# A nanobody against the helix and strand edge of S-adenosylmethionine decarboxylase

How do you grip a surface where carboxylates sit right beside greasy side chains? That was the problem on S-adenosylmethionine decarboxylase proenzyme from a Euryarchaeota archaeon, where an acidic helix runs alongside a partly hydrophobic strand. Both the structures and the binding effects below were computed, not measured.

Target: MSIGVHLVADLRGVSASKISKLPLMKEIMESAVKSGGLTKIRSHYHQFSPTGVSGVILLAESHLSFHTWPEYGFVALDIFTCGPTENAEAAFEYIIDKLSPVSVEYKKIERGAEFPRGVQKDKSQAAAAIS

Starting nanobody: QVQLQESGGGLVQAGGSLRLSCAASGRINYIFYMGWYRQAPGKERELVATISLSGRPKYADSVRGRFTIARDNAKNTVYLQMNSLNPEDTAVYYCNADIRTEDEPGLTDYWGQGTQVTVSS

Backbone model:
């Protein structure tokens, strides 16, 4: 286990029309957050000219960010969570379903692998209890 | 074309274990989900377990806690570990997968030929 899991993905062969403009990308990504059972704190999106969108959604104990390149049919996506990994995975699956990429490359990266999830707080509490 | 090949079925005594495997072959871009259905004689095919691209499993209530599904994306293979088997688990087990290929515009559903699991008392 680790403090958190970082899901990093490259989506290729995505229709340019799906990833060109902010309103649709916002709808897809915020729906993914809701579908995954994640809790949005706040978000920020940027519309590039003539096309392309970047965005970040701050989540309770996590985040989601993305960048689109409609000219290459490409989306770079990352989801970090210190909470249940399955919530980030469900959001990821929602995004893949909506964007219908031709190919997907992804990794799960453990962050802080030397610190078991929740153990830092438990260790502090256990150390206090011992002393 | 894409083909799903099941293996690992057979005869086992009640309380025993079996491990099913299903390998997908062909020109595959990615597999969105893989899973297992089963059909006992005279009954409708029912879901047993599925596992998503990212490794998120789902189980039928009747097998929860006894069966474990896992997938190896590098091998395009899904496994079903079946523990604490009872005669009610006797069925033909079918591999199922929703797959993206280069030749189709979206995901296409594929089925294996099935593998028999028989649990005797």
């Amino acid at each position: 286990m680790s403090i958190g899991v970082h899901l990093v993905a490259d989506l290729r062969g995505v229709s340019a029309s799906k990833i060109s403009k902010l309103p649709l990308m916002k709808e897809i990504m915020e729906s993914a957050v809701k579908s995954g059972g994640l809790t949005k704190i706040r978000s920020h999106y940027h519309q590039f000219s003539p096309t392309g969108v970047s965005g970040v959604i701050l989540l309770a104990e996590s985040h989601l960010s993305f960048h689109t390149w409609p000219e290459y049919g490409f989306v770079a996506l990352d989801i970090f969570t210190c909470g249940p990994t399955e919530n980030a995975e469900a959001a990821f699956e929602y995004i893949i379903d909506k964007l219908s990429p031709v190919s997907v490359e992804y990794k799960k990266i453990e962050r802080g692998a030397e610190f078991p999830r929740g153990v830092q707080k438990d260790k502090s509490q256990a150390a206090a209890a011992i002393s | 074309q894409v083909q799903l090949q099941e293996s690992g079925g057979g005869l086992v005594q009640a309380g025993g274990s079996l491990r099913l495997s299903c390998a997908a072959s062909g020109r595959i871009n990615y597999i969105f989900y893989m899973g297992w259905y089963r059909q006992a004689p005279g009954k409708e095919r029912e879901l047993v377990a599925t596992i998503s691209l990212s490794g998120r499993p789902k189980y039928a209530d009747s097998v929860r806690g006894r069966f474990t599904i896992a997938r190896d994306n590098a091998k395009n293979t899904v496994y079903l570990q079946m523990n604490s088997l009872n005669p009610e688990d006797t069925a033909v087990y079918y591999c199922n997968a929703d797959i993206r290929t280069e030749d189709e515009p979206g995901l296409t559903d594929y089925w294996g030929q099935g593998t028999q699991v028989t649990v005797s008392s």

Numbering is sequential along each chain, without an antibody scheme. Mutated residues belong to the binder, and the residues they contact belong to the target.

## CDR2 on the helix, CDR3 by the loop

The first mutant combined p.Ser54Thr and p.Thr101Ser. Ser54 in CDR2 had packed against Glu89 and Phe92 and hydrogen-bonded to Glu93 and Lys108, while Thr101 in CDR3 had no lasting contact. Binding-wise, the mutant was predicted to be improved, and it became the current lead. Thr54 lost the Lys108 bond but added a backbone bond to Glu93 and packing against Glu93 and Tyr106; Ser101 stayed out of contact. The extra methyl plausibly filled space without sacrificing the hydroxyl, though neither mutation was tested alone.

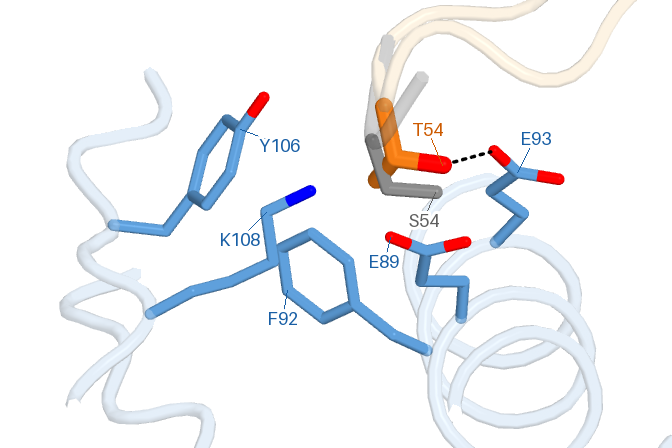
Close-up of p.Ser54Thr (old side chain gray, new orange) with target Glu89, Phe92, Glu93, Tyr106 and Lys108 in blue. These views use one predicted model apiece and draw its polar contacts as dashes; only those that persist from model to model count as bonds in the text.

Next came p.Pro57Thr with p.Arg100Val. Pro57 in CDR2 had no stable contact, and Arg100 in CDR3 only grazed target Ser100. Predicted binding went down sharply. Val100 packed against Val102, Thr57 made no lasting contact, and Glu93 traded its bond to the binder's Thr54 backbone for one to binder Tyr33. These modest changes hardly explained the drop.

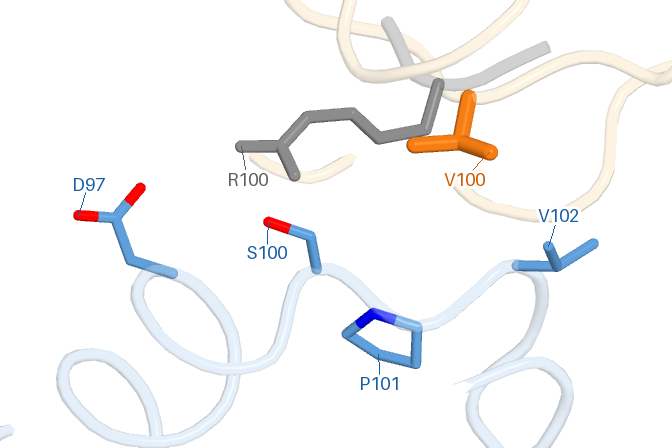
The p.Arg100Val mutation beside target Asp97, Ser100, Pro101 and Val102.

The pair p.Thr54Trp and p.Arg56Tyr replaced the threonine bonded to Glu93 and a CDR2 arginine that salt-bridged Glu93 and lay against Glu89 and Ala90. Per the model, this appeared to compromise binding severely. The nanobody shifted, with Trp54 reaching Leu7 and Tyr56 meeting Thr85, Glu89 and Lys108. Neither held Glu93, so the bulky rings probably displaced a well-fitted polar cluster.

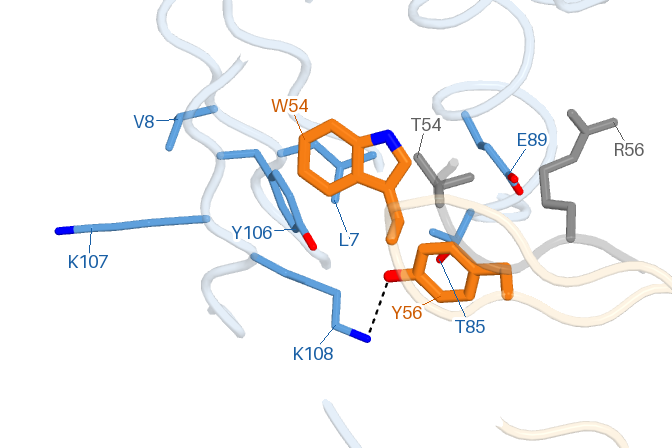
The p.Thr54Trp and p.Arg56Tyr mutations near target Leu7, Thr85, Glu89, Tyr106 and Lys108.

On its own, p.Arg56Trp replaced the same salt-bridging arginine. Modelled engagement of the target waned greatly. Trp56 touched only Glu86, suggesting that a neutral ring was a poor substitute for a cation among these glutamates.

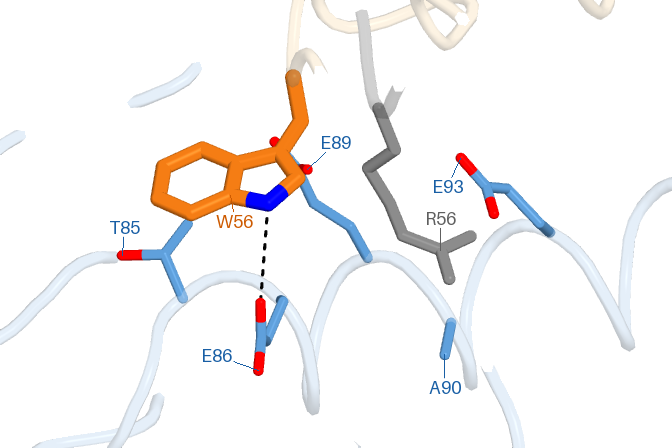
The p.Arg56Trp mutation with target Glu86, Glu89, Ala90 and Glu93.

## CDR1 between helix and strand

Now take p.Tyr30Glu. Tyr30 in CDR1 had rested on Ile96, Val102, Ser103 and Val104 and hydrogen-bonded to the Pro101 backbone. The mutation hurt predicted binding badly, and no reliable binding position emerged. A carboxylate was presumably costly to bury on this largely nonpolar patch.

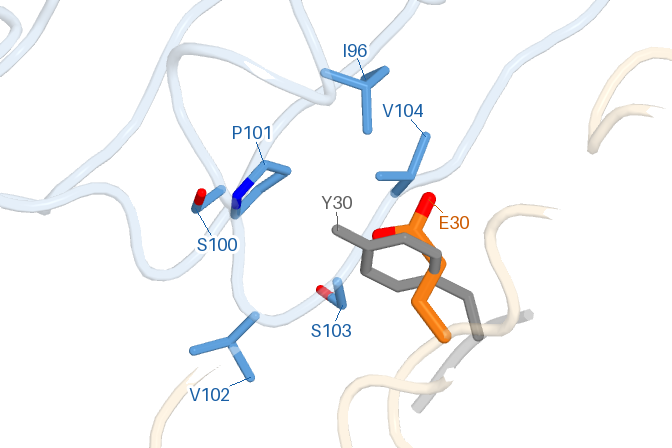
The p.Tyr30Glu mutation, overlaid on the current lead's pose, with target Ile96 and Ser100 through Val104.

Nearby, p.Phe32Glu replaced a ring lying across Glu93, Ile96 and Asp97. Under this mutation, the interface was expected to become much weaker. The model could not place the nanobody with confidence, likely because the glutamate gave up hydrophobic packing and faced two other acids.

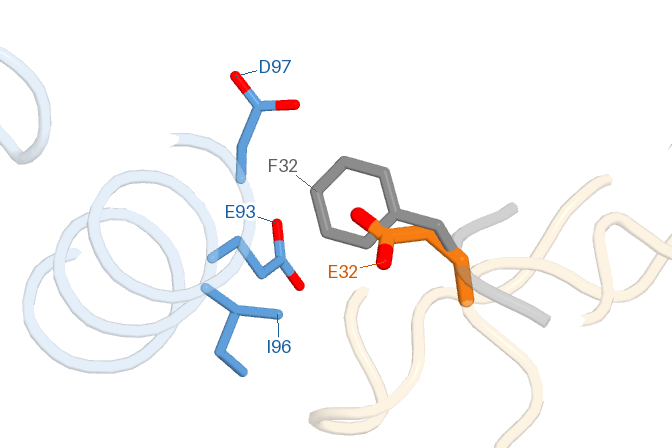
The p.Phe32Glu mutation beside target Glu93, Ile96 and Asp97.

Pairing p.Tyr30Phe with p.Arg56Lys altered the tyrosine bonded to Pro101 and the arginine bridging Glu93. In binding terms, the mutant was predicted to be heavily impaired. Phe30 kept the packing without the hydrogen bond, while Lys56 merely brushed Glu86. Either loss could have mattered, but a positive charge alone did not preserve the salt bridge.

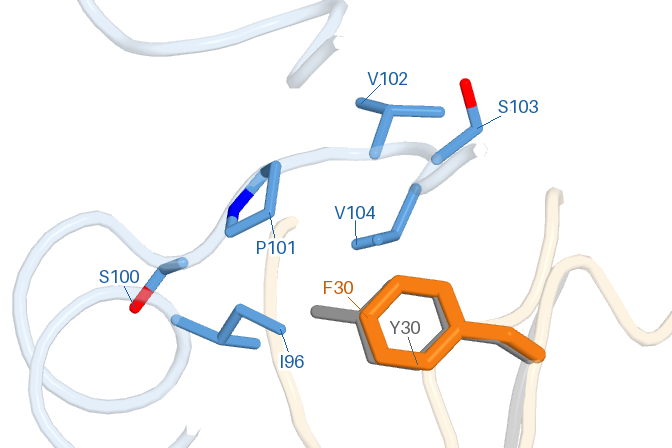
The p.Tyr30Phe mutation against target Ile96 and Ser100 through Val104.

Then came p.Asn29Leu with p.Tyr30Ile. Asn29 had packed against Val102 and bonded to its backbone, next to Tyr30 on the strand. Computed binding fell steeply, and the docking was uncertain. Neither aliphatic side chain could donate a hydrogen bond, which suggested that this edge needed more than grease.

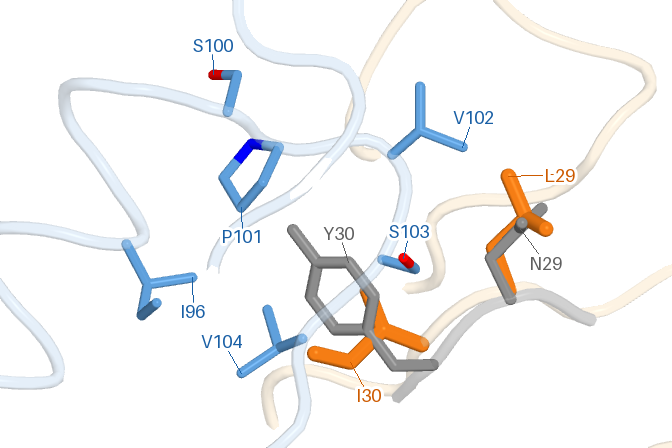
The p.Asn29Leu and p.Tyr30Ile mutations, overlaid on the current lead's pose, with target Ile96 and Ser100 through Val104.

## CDR2 around Glu93 and Tyr106

The single mutation p.Arg56Tyr revisited the arginine that reached Glu89, Ala90 and Glu93. In the calculations, it appeared to compromise binding. Tyr56 packed only against Glu86, and binder Thr54 gained a bond to Glu89 while losing its backbone bond and packing with Glu93. As with tryptophan, the missing salt bridge was the likely cost.

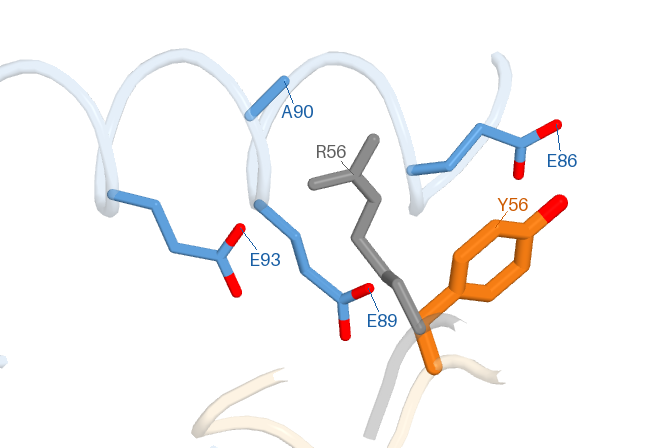
The p.Arg56Tyr mutation with target Glu86, Glu89, Ala90 and Glu93.

With p.Leu53Phe, the change fell on a residue whose backbone hydrogen-bonded to Tyr106. Predicted engagement waned. Phe53 packed against Phe92, Ile96, Val104 and Tyr106, but the backbone bond was gone. The ring may have been too large for the loop to sit properly, despite the added contacts.

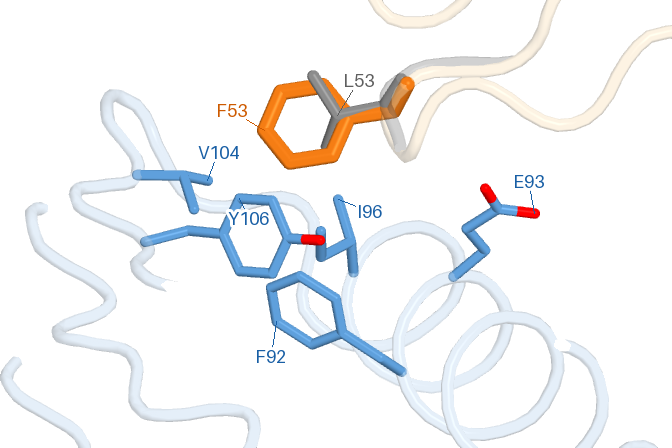
The p.Leu53Phe mutation among target Phe92, Glu93, Ile96, Val104 and Tyr106.

Consider p.Ser52Tyr, at a serine that hydrogen-bonded to Glu93. It helped binding in the model, and this mutant became the current lead. Tyr52 packed against Glu93, and binder Leu53 took over from Tyr30 on target Ile96. The backbone bonds from binder Leu53 and Thr54 disappeared, so the contacts did not readily explain the gain.

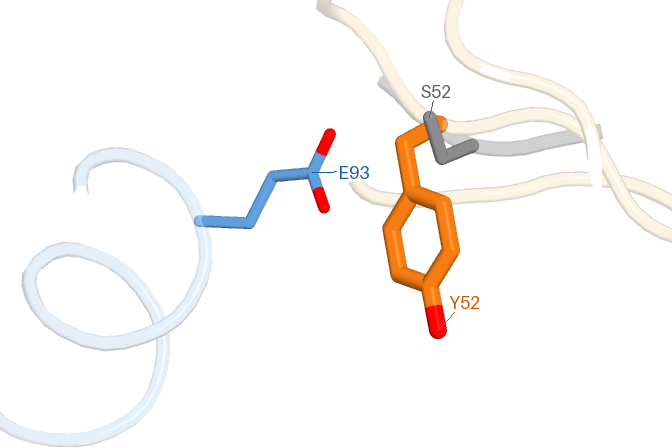
The p.Ser52Tyr mutation beside target Glu93.

## The loops across the whole site

The next mutant carried p.Tyr30Phe and p.Arg100Gly. Tyr30 had bonded to Pro101 and packed along the strand, while Arg100 lightly touched Asp97 and the neighboring loop. The interface was expected to become weaker. Phe30 added Ile96 packing but lost its hydrogen bond, Gly100 made only glancing contact, and binder Asp98 sat close to target Asp97. The missing hydroxyl or the loss of a cation near those acids could have been responsible.

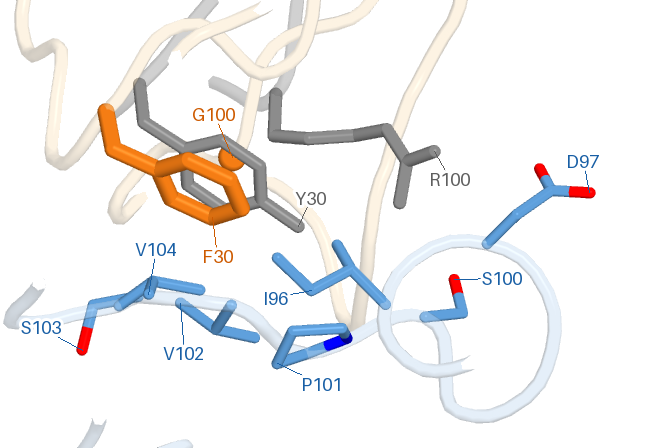
The p.Tyr30Phe and p.Arg100Gly mutations with target Ile96, Asp97 and Ser100 through Val104.

The mutation p.Leu53His replaced the leucine now resting on Ile96. Binding-wise, the prediction was a severe impairment, with no dependable pose. Alongside the phenylalanine result, this suggested that rings fitted poorly here, a polar one especially.

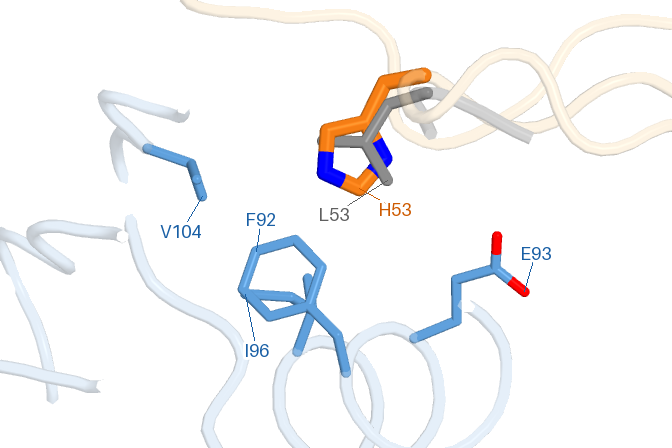
The p.Leu53His mutation near target Phe92, Glu93, Ile96 and Val104.

Together, p.Tyr52Trp and p.Leu53Glu changed the residues packed on Glu93 and Ile96, respectively. Predicted binding dropped a long way, and the model settled on no convincing complex. Extra bulk, an acid facing nonpolar residues, or both may have been to blame.

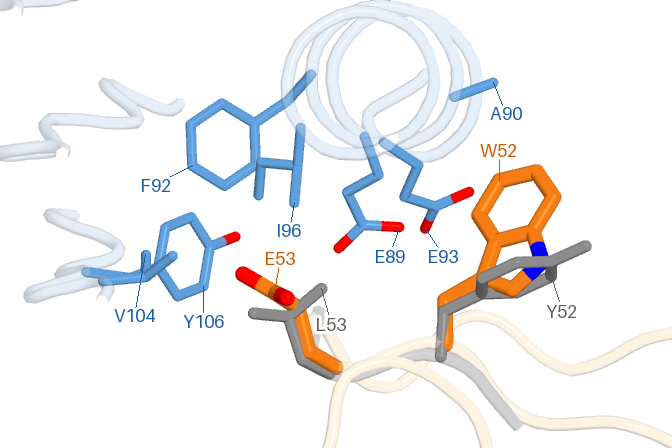
The p.Tyr52Trp and p.Leu53Glu mutations, overlaid on the current lead's pose, near target Phe92, Glu93, Ile96 and Tyr106.

Another pair, p.Tyr30Gly and p.Tyr52Arg, removed the tyrosines on the strand edge and on Glu93. Per the model, it appeared to compromise binding drastically, leaving the placement unresolved. Glycine offered nothing to cover the strand, a plausible cause, though the arginine's effect could not be separated.

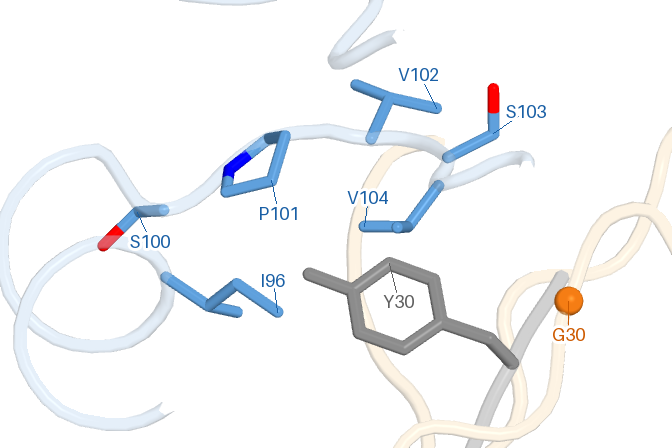
The p.Tyr30Gly mutation with target Ile96 and Ser100 through Val104.

The combination of p.Phe32Leu and p.Tyr52Ser changed the ring spanning Glu93, Ile96 and Asp97 and reverted the tyrosine on Glu93. Predicted engagement intensified, making this the current lead. Leu32 kept the same partners, Ser52 bonded to Glu93 again, and binder Tyr30 and Leu53 regained their Ile96 packing and Tyr106 bond, respectively. Only Leu32 distinguished this design from the first mutant, which it also surpassed, so the smaller hydrophobe probably fitted the helix better.

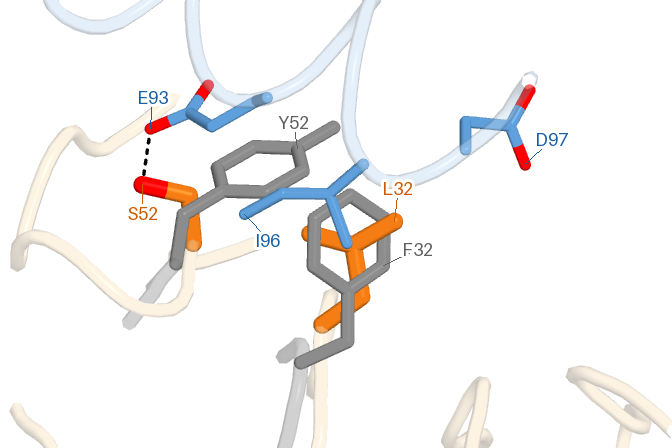
The p.Phe32Leu and p.Tyr52Ser mutations beside target Glu93, Ile96 and Asp97.

## What the site asks of a binder

That last mutant was the best overall, carrying p.Phe32Leu, p.Ser54Thr and p.Thr101Ser. It had a confidently modelled interface and was predicted to bind far better than the start.

Final nanobody: QVQLQESGGGLVQAGGSLRLSCAASGRINYILYMGWYRQAPGKERELVATISLTGRPKYADSVRGRFTIARDNAKNTVYLQMNSLNPEDTAVYYCNADIRSEDEPGLTDYWGQGTQVTVSS

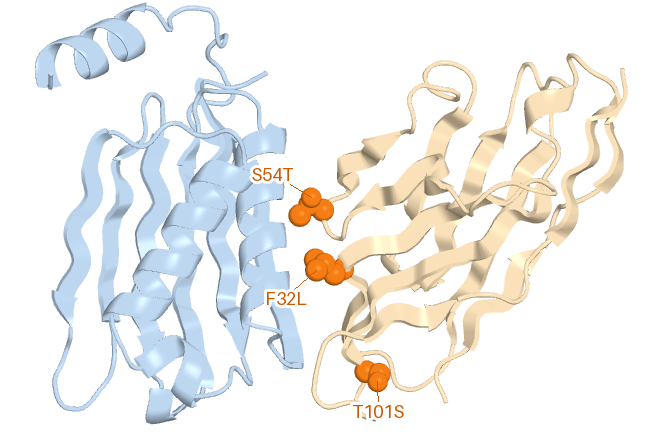
The whole final complex, with the target pale blue, the binder pale orange and the side chains that differ from the start as orange spheres.

On the helix, the predictions favored surrounding target Glu93 with binder Arg56 for a salt bridge and small hydroxyl residues at 52 and 54, although tyrosine also served at 52. They favored leucine at binder position 32, over target Ile96, and at 53, beside target Tyr106.

At the strand edge, they favored binder Tyr30, which combined broad packing with a backbone hydrogen bond to the target. Binder Asn29 and Arg100 also bonded to the target backbone in the final model, but were only ever changed in pairs. The predictions argued against acids at binder positions 30 and 32, rings at 53 and 56, and giving up hydrogen bonds at the strand edge for hydrophobic contact alone.